# Mutations in a minibinder against a Chitinophaga deacetylase

The target is a peptidoglycan/xylan/chitin deacetylase of the PgdA/CDA1 family, from Chitinophaga.

Target sequence: MKQILLTVLYLLGSLSAVCQQGTEIKEIPVLCYHHIYEGTNEKNDLLHISVAQFEQQLQALAANGYQSITPDILAAYLQGQAVLPTHPVLITFDDSHATHYTLAAPALKHFGFTGVFFVMTVTINKAGYLSAQQISSLATAGHFIGCHTWDHQPLMKGSINWHQQLNKPKSELEQLTGKPVISLAYPYGIWDSTAIAEVKAVGFKAAFQLNKAPDKEYPIYTIRRLMVSGAWSGTYLIGKMETVFSH

Starting binder sequence: MTPEEGKEKFERLVKESNSDLKVSVSLDEETQEVIVYDANGTKVADIDATDEEEIEVFVAMLSS

Backbone model:
Amino acid sequence: MKQILLTVLYLLGSLSAVCQQGTEIKEIPVLCYHHIYEGTNEKNDLLHISVAQFEQQLQALAANGYQSITPDILAAYLQGQAVLPTHPVLITFDDSHATHYTLAAPALKHFGFTGVFFVMTVTINKAGYLSAQQISSLATAGHFIGCHTWDHQPLMKGSINWHQQLNKPKSELEQLTGKPVISLAYPYGIWDSTAIAEVKAVGFKAAFQLNKAPDKEYPIYTIRRLMVSGAWSGTYLIGKMETVFSH
Amino acid sequence: MTPEEGKEKFERLVKESNSDLKVSVSLDEETQEVIVYDANGTKVADIDATDEEEIEVFVAMLSS
Repeated sequence: MKQILLTVLYLLGSLSAVCQQGTEIKEIPVLCYHHIYEGTNEKNDLLHISVAQFEQQLQALAANGYQSITPDILAAYLQGQAVLPTHPVLITFDDSHATHYTLAAPALKHFGFTGVFFVMTVTINKAGYLSAQQISSLATAGHFIGCHTWDHQPLMKGSINWHQQLNKPKSELEQLTGKPVISLAYPYGIWDSTAIAEVKAVGFKAAFQLNKAPDKEYPIYTIRRLMVSGAWSGTYLIGKMETVFSH
Repeated sequence: MTPEEGKEKFERLVKESNSDLKVSVSLDEETQEVIVYDANGTKVADIDATDEEEIEVFVAMLSS
């Protein structure tokens, strides 16, 4: 491919077009965590991970040269407008658990990672969930806040109040953080074409599902995430990421 | 795994999970998908009925 890059540089003298066409766009690893807890590993499953196992998984990411990225940079990359590190990963958390602040964020900092925290706004200041101050602190620390709707309603057509589920939570989270909230995670990974249209119209730049391959027409609004099991060793996690995202 | 086995596994796992989101399912034999419906009969998802891991992950999501 060296000859192709040299030919383009000689012909045009413009680097912007070459940068936009320089490499094939690949699917980027995106991890989805739910509950982080203190204690023994007995509850580790697809929805629960002890902080000790979470740290082992982060250690494996660091040891394998992974660098966390941000949702704005991921969105730009998927549009051919950014370059990523060699081993990029987006680390995401659903459901606004208070342990995302008390356990996950300190572990991320220890290994030099940032995360994206998808918040259900009905839960703000509720027992067991993130407080408004914790959400603001996560954003100040360099993490990203995303929207997880108001109350975790599945975003399939029917009796959905889009303003209540999307516009109002987006605005509330932006007021709390003082920063744009550009990403949404679909509750249960459930969406249809109406949901995609509404998510775009509200002004989100990216939206995340779970295990399904991205939609061919709207890949940036159906970004796949690997649902991470707390039962996985760090080595198993690395292998799983390679299996899921290297196709 | 056959599509029929996949649907049966889905139903068993949902029953075992006592999930928060109550669902019913049918099998679309032409697409080889488990079609998932909410309590009102509205389609909320479709799942590859031959993909055991996709089924397990989806049932876990219903309790998320």

Every structure and outcome here reflects how a computer model sees the interface, and none was measured in a laboratory.

1. What happens when the starting binder, the first baseline, receives Asp46Leu and Ala60Met? The binder's Asp46, on strand 3, forms a salt bridge with target Lys212, and its Ala60, on helix 2, rests against target Leu46. The pair is predicted to be deleterious, so the baseline stays. The mutant has no reliable placement on the target. Losing the charge pair or crowding position 60 could be responsible, but the two effects cannot be separated here.

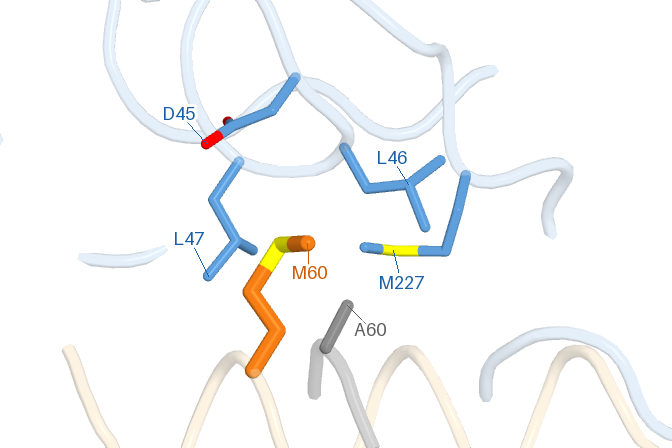
Ala60Met is shown with target Asp45, Leu46, Leu47 and Met227, with the old side chain gray, the new one orange and the target's residues blue. In every panel, a dashed line is a polar contact in that particular model; some don't hold up in repeat predictions, and the text doesn't count them.

2. How does helix 2 respond to Glu56Leu together with Val57Glu? The binder's Glu56 only grazes target Leu46, while its Val57 lies against target Asn211 and Met227. This mutant underperforms in silico and is set aside. Its position on the target is uncertain. A carboxylate may be costly where valine was partly shielded from water, although the mutation at position 56 could also contribute.

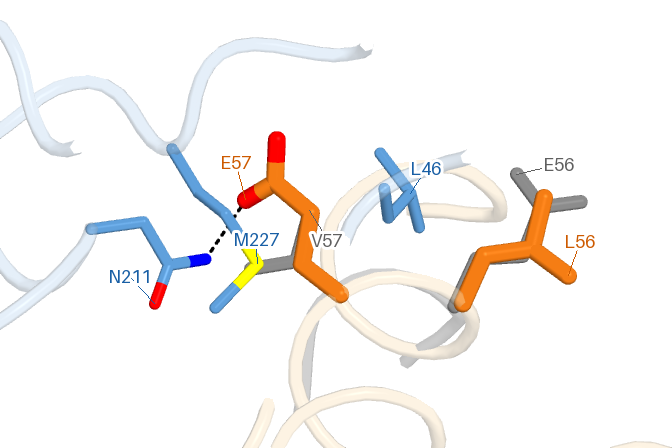
Val57Glu and Glu56Leu appear with target Leu46, Asn211 and Met227.

3. What does Ser64Leu do at the binder's C-terminus? Ser64 sits in a loop, in faint contact with target His34, Leu47, Asp95, His152 and Tyr188. The mutation is predicted to diminish binding and is not kept. No dependable bound arrangement emerges. With so many target side chains nearby, several of them polar, the site plausibly has too little room for a bulky, branched hydrocarbon.

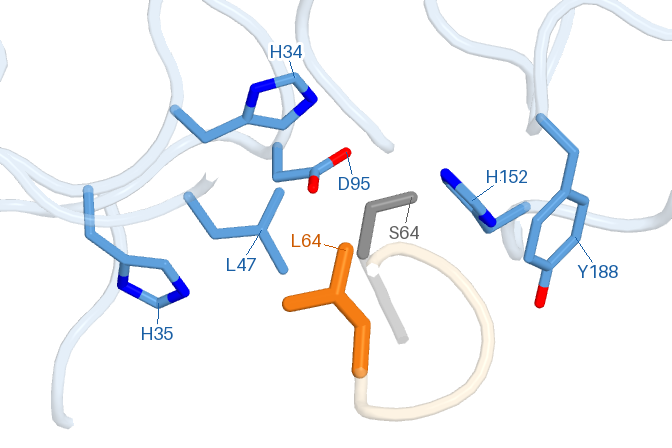
Ser64Leu is drawn among target His34, His35, Leu47, Asp95, His152 and Tyr188.

4. How does Val57Gln compare with the baseline? The valine, on helix 2, contacts target Asn211 and Met227. The mutation is predicted to be neutral, and valine stays. Glutamine donates or accepts a hydrogen bond with target Asn211 and leans on target Leu46, while the binder's Met61 loses its contact with target Met227. These changes may roughly cancel, a reminder that a new hydrogen bond need not bring a net gain.

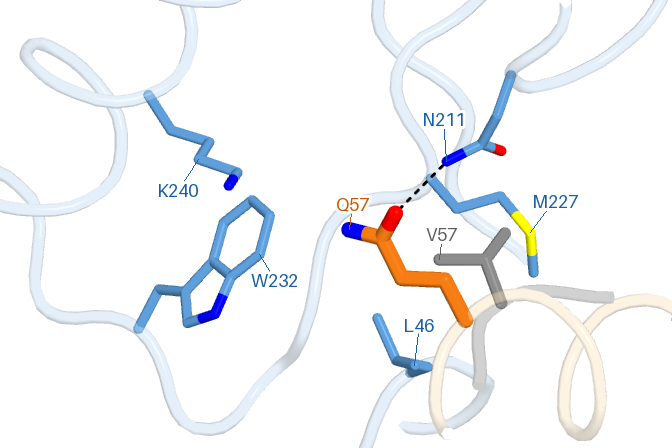
Val57Gln is shown with target Leu46, Asn211, Met227, Trp232 and Lys240.

5. What follows from Leu21Ile, which moves the branch point of a loop side chain? The binder's Leu21 sits against target Tyr188. The modelled interface is about as good as before, and the baseline stands. Isoleucine keeps the tyrosine contact and adds target Pro154, and the binder's Val57 now meets target Leu46. Either aliphatic residue seems able to cover the aromatic ring, with the extra contacts bringing no evident advantage.

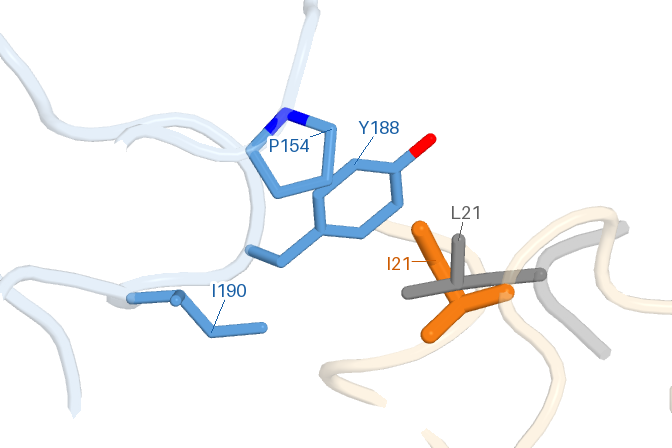
Leu21Ile appears beside target Pro154, Tyr188 and Ile190.

6. What is the effect of Met61His? From helix 2, the binder's Met61 nestles among target Tyr188, Leu210 and Met227. The result is a predicted loss, so methionine is retained. The mutant cannot be placed with confidence. A flexible, nonpolar methionine can mould itself to this largely hydrophobic patch, which a rigid, polar imidazole probably cannot do.

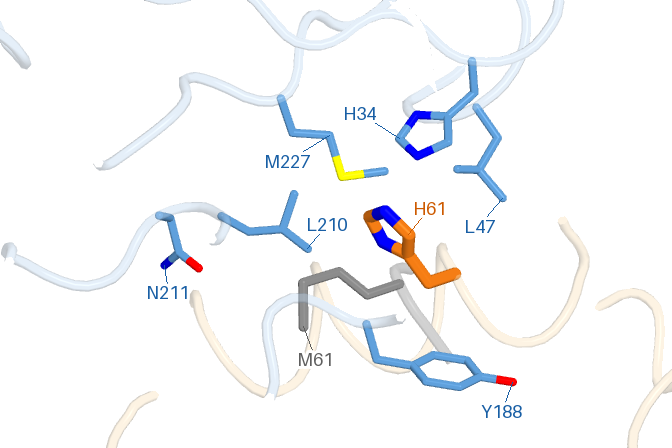
Met61His is drawn with target His34, Leu47, Tyr188, Leu210, Asn211 and Met227.

7. How does Ser64Ala fare? The binder's terminal serine only brushes target His34, Leu47, Asp95, His152 and Tyr188. Removing its hydroxyl is predicted to boost binding greatly, and this mutant becomes the baseline. Ala64 settles against target His34 while its backbone forms a hydrogen bond with target His152, and the binder's Asp20 gains a contact with target Tyr188. A methyl group may fit closely without the cost of stripping water from a hydroxyl. Taken with Ser64Leu, this suggests that the residue should be both nonpolar and small.

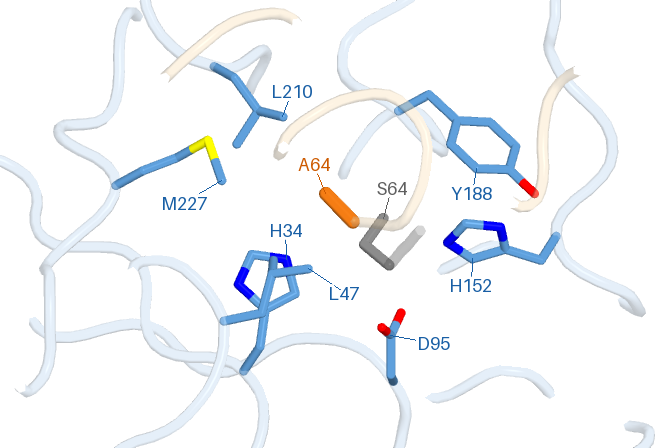
Ser64Ala is shown among target His34, Leu47, Asp95, His152, Tyr188, Leu210 and Met227.

8. What comes of combining Val57Phe and Ala64His? In the new baseline, the binder's Val57 touches target Asn211, and its Ala64 meets target His34 and makes the backbone hydrogen bond to target His152. The modelled interface deteriorates sharply, and both mutations are dropped. There is no trustworthy structure from which to read new contacts. Histidine may overfill the space that suits alanine, but the phenylalanine could also be at fault.

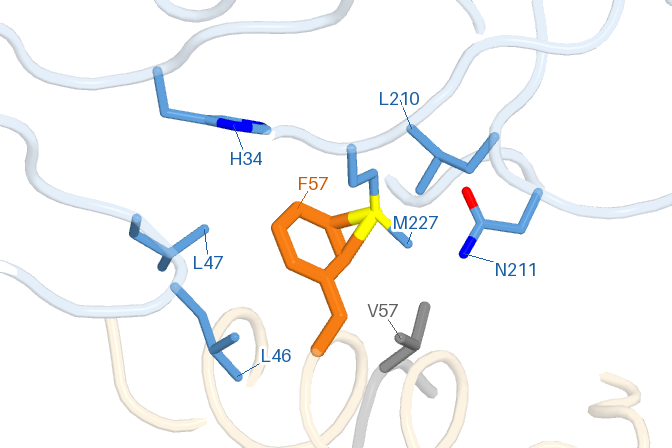
Val57Phe appears with target His34, Leu46, Leu47, Leu210, Asn211 and Met227.

9. What does Ser63Thr do near the end of helix 2? The binder's Ser63 makes only glancing contact with target Leu47 and Tyr188. The mutation is predicted to be strongly deleterious, so serine remains. The mutant lacks a well-defined binding position, and serine's light contacts do not explain so large an effect. Threonine's branched side chain is awkward in many helical settings and might disturb the placement of the neighbouring binder residue, Ala64.

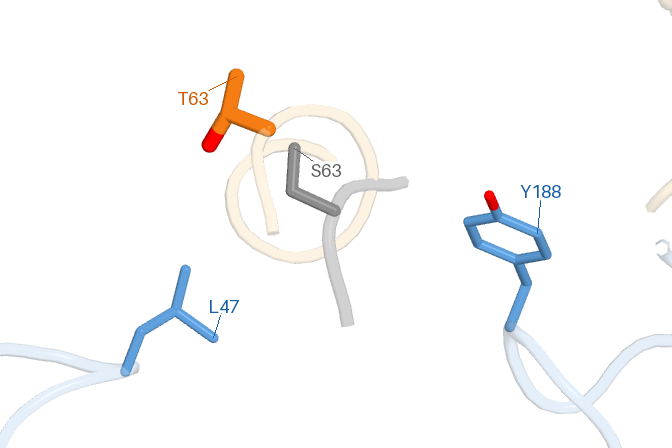
Ser63Thr is drawn beside target Leu47 and Tyr188.

10. How does Ala60Met behave on its own? The alanine on helix 2 lies against target Leu46. This mutant underperforms the baseline by a wide margin in silico and is discarded. No convincing complex is predicted. Alanine probably lets the helix approach the target's loop closely, whereas a long side chain is harder to accommodate.

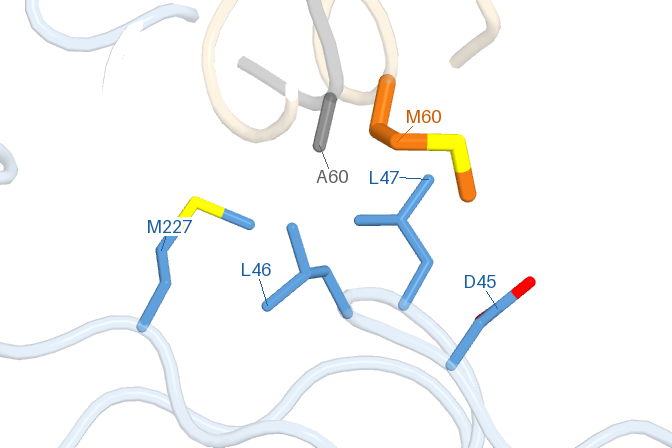
Ala60Met is shown near target Asp45, Leu46, Leu47 and Met227.

11. What happens when Asp20Lys reverses a charge in a binder loop? Asp20 rests on target Tyr188. The mutation is predicted to be beneficial and joins Ser64Ala in the baseline. Lysine rests on the same tyrosine, so the contacts alone do not account for the gain. One possible reason is electrostatic: target Asp95 lies nearby and should suit a positive neighbour better than another carboxylate.

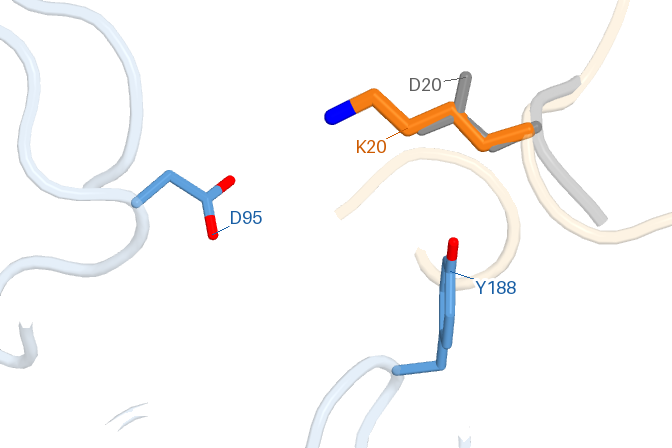
Asp20Lys appears with target Asp95 and Tyr188.

12. How does the baseline respond to Leu62Phe? The binder's Leu62, on helix 2, scarcely reaches target Tyr188. A large predicted loss follows, and leucine is kept. How the mutant would sit on the target is unresolved, and the faint original contact offers little explanation. The larger, rigid ring might upset the binder's own packing or crowd the edge of the interface.

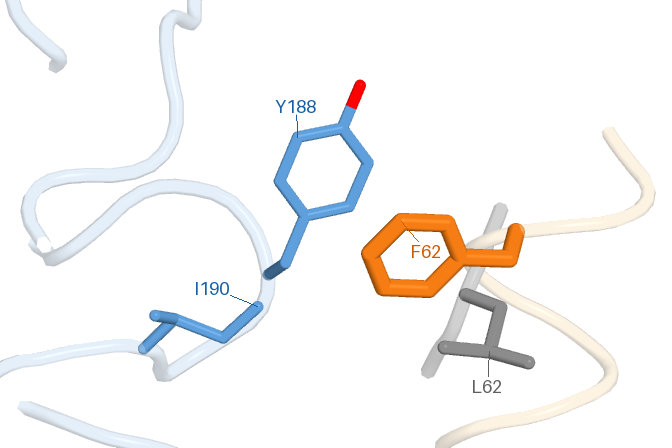
Leu62Phe is drawn with target Tyr188 and Ile190.

13. What is the result of Lys43Glu? This binder loop residue makes marginal contact with target Met156. The mutant performs on a par with the baseline in silico and is not carried forward. Glutamate skims target Met156 and Lys157 without forming a salt bridge. The side chain probably remains mostly in water, where its charge matters little.

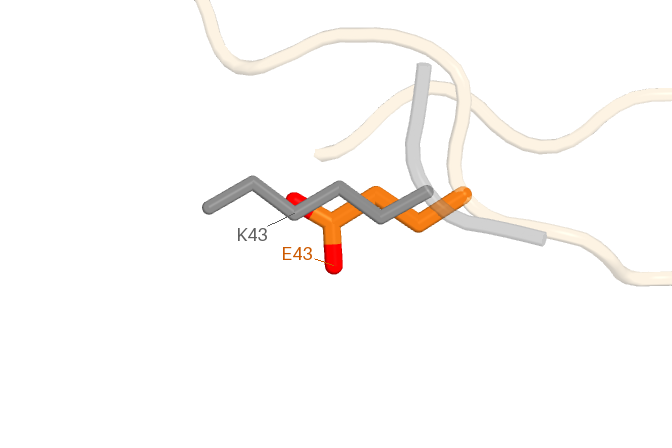
Lys43Glu is shown with no target residue close enough to be drawn.

14. And what about Lys43Phe at the same loop position? The baseline's lysine again just brushes target Met156. Predicted binding is essentially unchanged, so lysine stays. Phenylalanine finds no consistent partner on the target. Since positive, negative and aromatic side chains fare alike, position 43 appears to contribute little to the interface.

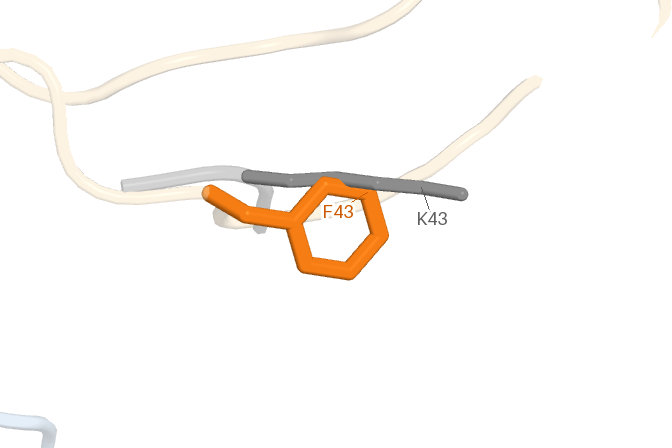
Lys43Phe appears without target residues, as none is near enough to draw.

15. What do Thr42Trp and Val44Ile do together? The binder's Thr42, in a loop, contacts target Lys157, and its Val44, on strand 3, contacts target Met156. The modelled interface improves, and both mutations enter the baseline. Each new residue keeps its predecessor's partner. Tryptophan may offer a broad face to the lysine side chain, and isoleucine may cover the methionine more fully, but neither mutation is tested alone, so neither can take the credit.

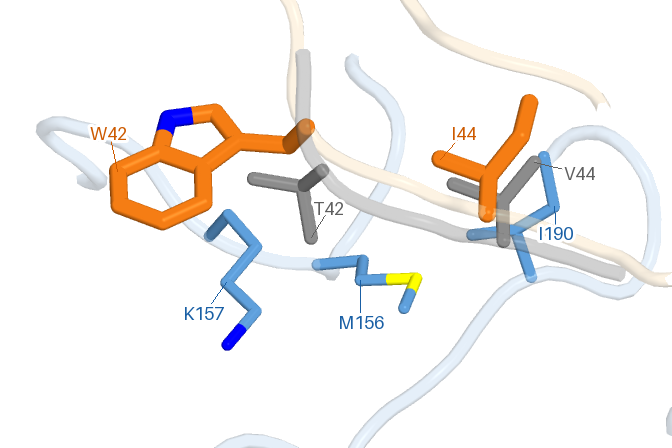
Val44Ile and Thr42Trp are drawn with target Met156, Lys157 and Ile190.

16. How does Ala60Met fare on this baseline? The binder's Ala60 still sits against target Leu46. The mutation is predicted to diminish binding, and alanine is retained. This time the complex is well enough defined to show methionine touching both target Leu46 and Leu47. It can therefore fit, but perhaps only with strain or a shift of helix 2 that costs more than the added contact returns.

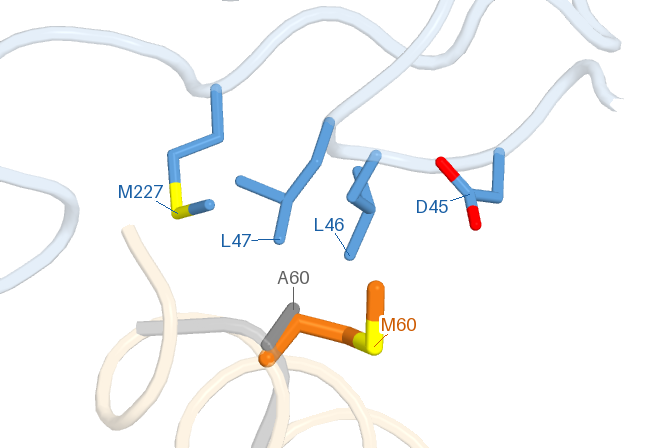
Ala60Met is pictured alongside target Asp45, Leu46, Leu47 and Met227.

The best design in the series is mutant 15, which carries Asp20Lys, Thr42Trp, Val44Ile and Ser64Ala. It far outperforms the starting binder in silico, and its interface is predicted with confidence.

Final binder sequence: MTPEEGKEKFERLVKESNSKLKVSVSLDEETQEVIVYDANGWKIADIDATDEEEIEVFVAMLSA

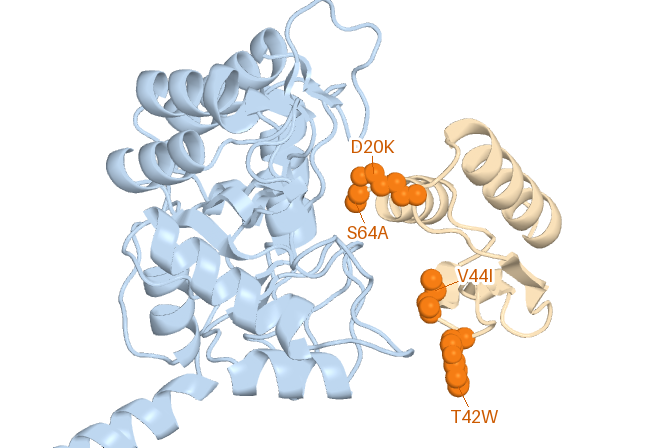
The whole final complex is shown with the target pale blue, the binder pale orange and the side chains that differ from the start as orange spheres.

What, then, does this target want from a binder? The predictions favor a closely fitting helix 2 and C-terminus. The clearest preference is for alanine at binder position 64, against target His34 and with its backbone hydrogen-bonded to target His152. Alanine is also preferred at position 60, against target Leu46, and a flexible, nonpolar methionine at position 61, against target Leu210 and Met227. Position 57 accepts valine or glutamine beside target Asn211. The binder's Glu53 forms a salt bridge with target Lys240 in both the starting and final models, though no mutant tests its importance.

Away from that helix, the predictions favor lysine at binder position 20, which in the final model lies on target Tyr188 and forms a salt bridge with target Asp95. Leucine or isoleucine at position 21 covers the same tyrosine. Tryptophan at 42 and isoleucine at 44 are favored as a pair, facing target Lys157 and Met156 respectively, while position 43 tolerates very different side chains.

The predictions argue against added bulk along the end of the binder: methionine at 60, phenylalanine at 62, threonine at 63 and leucine at 64 are each deleterious in silico, as is a polar histidine at 61. Light contact in this stretch does not appear to mean there is room to grow, and the models prefer compact side chains around Met61.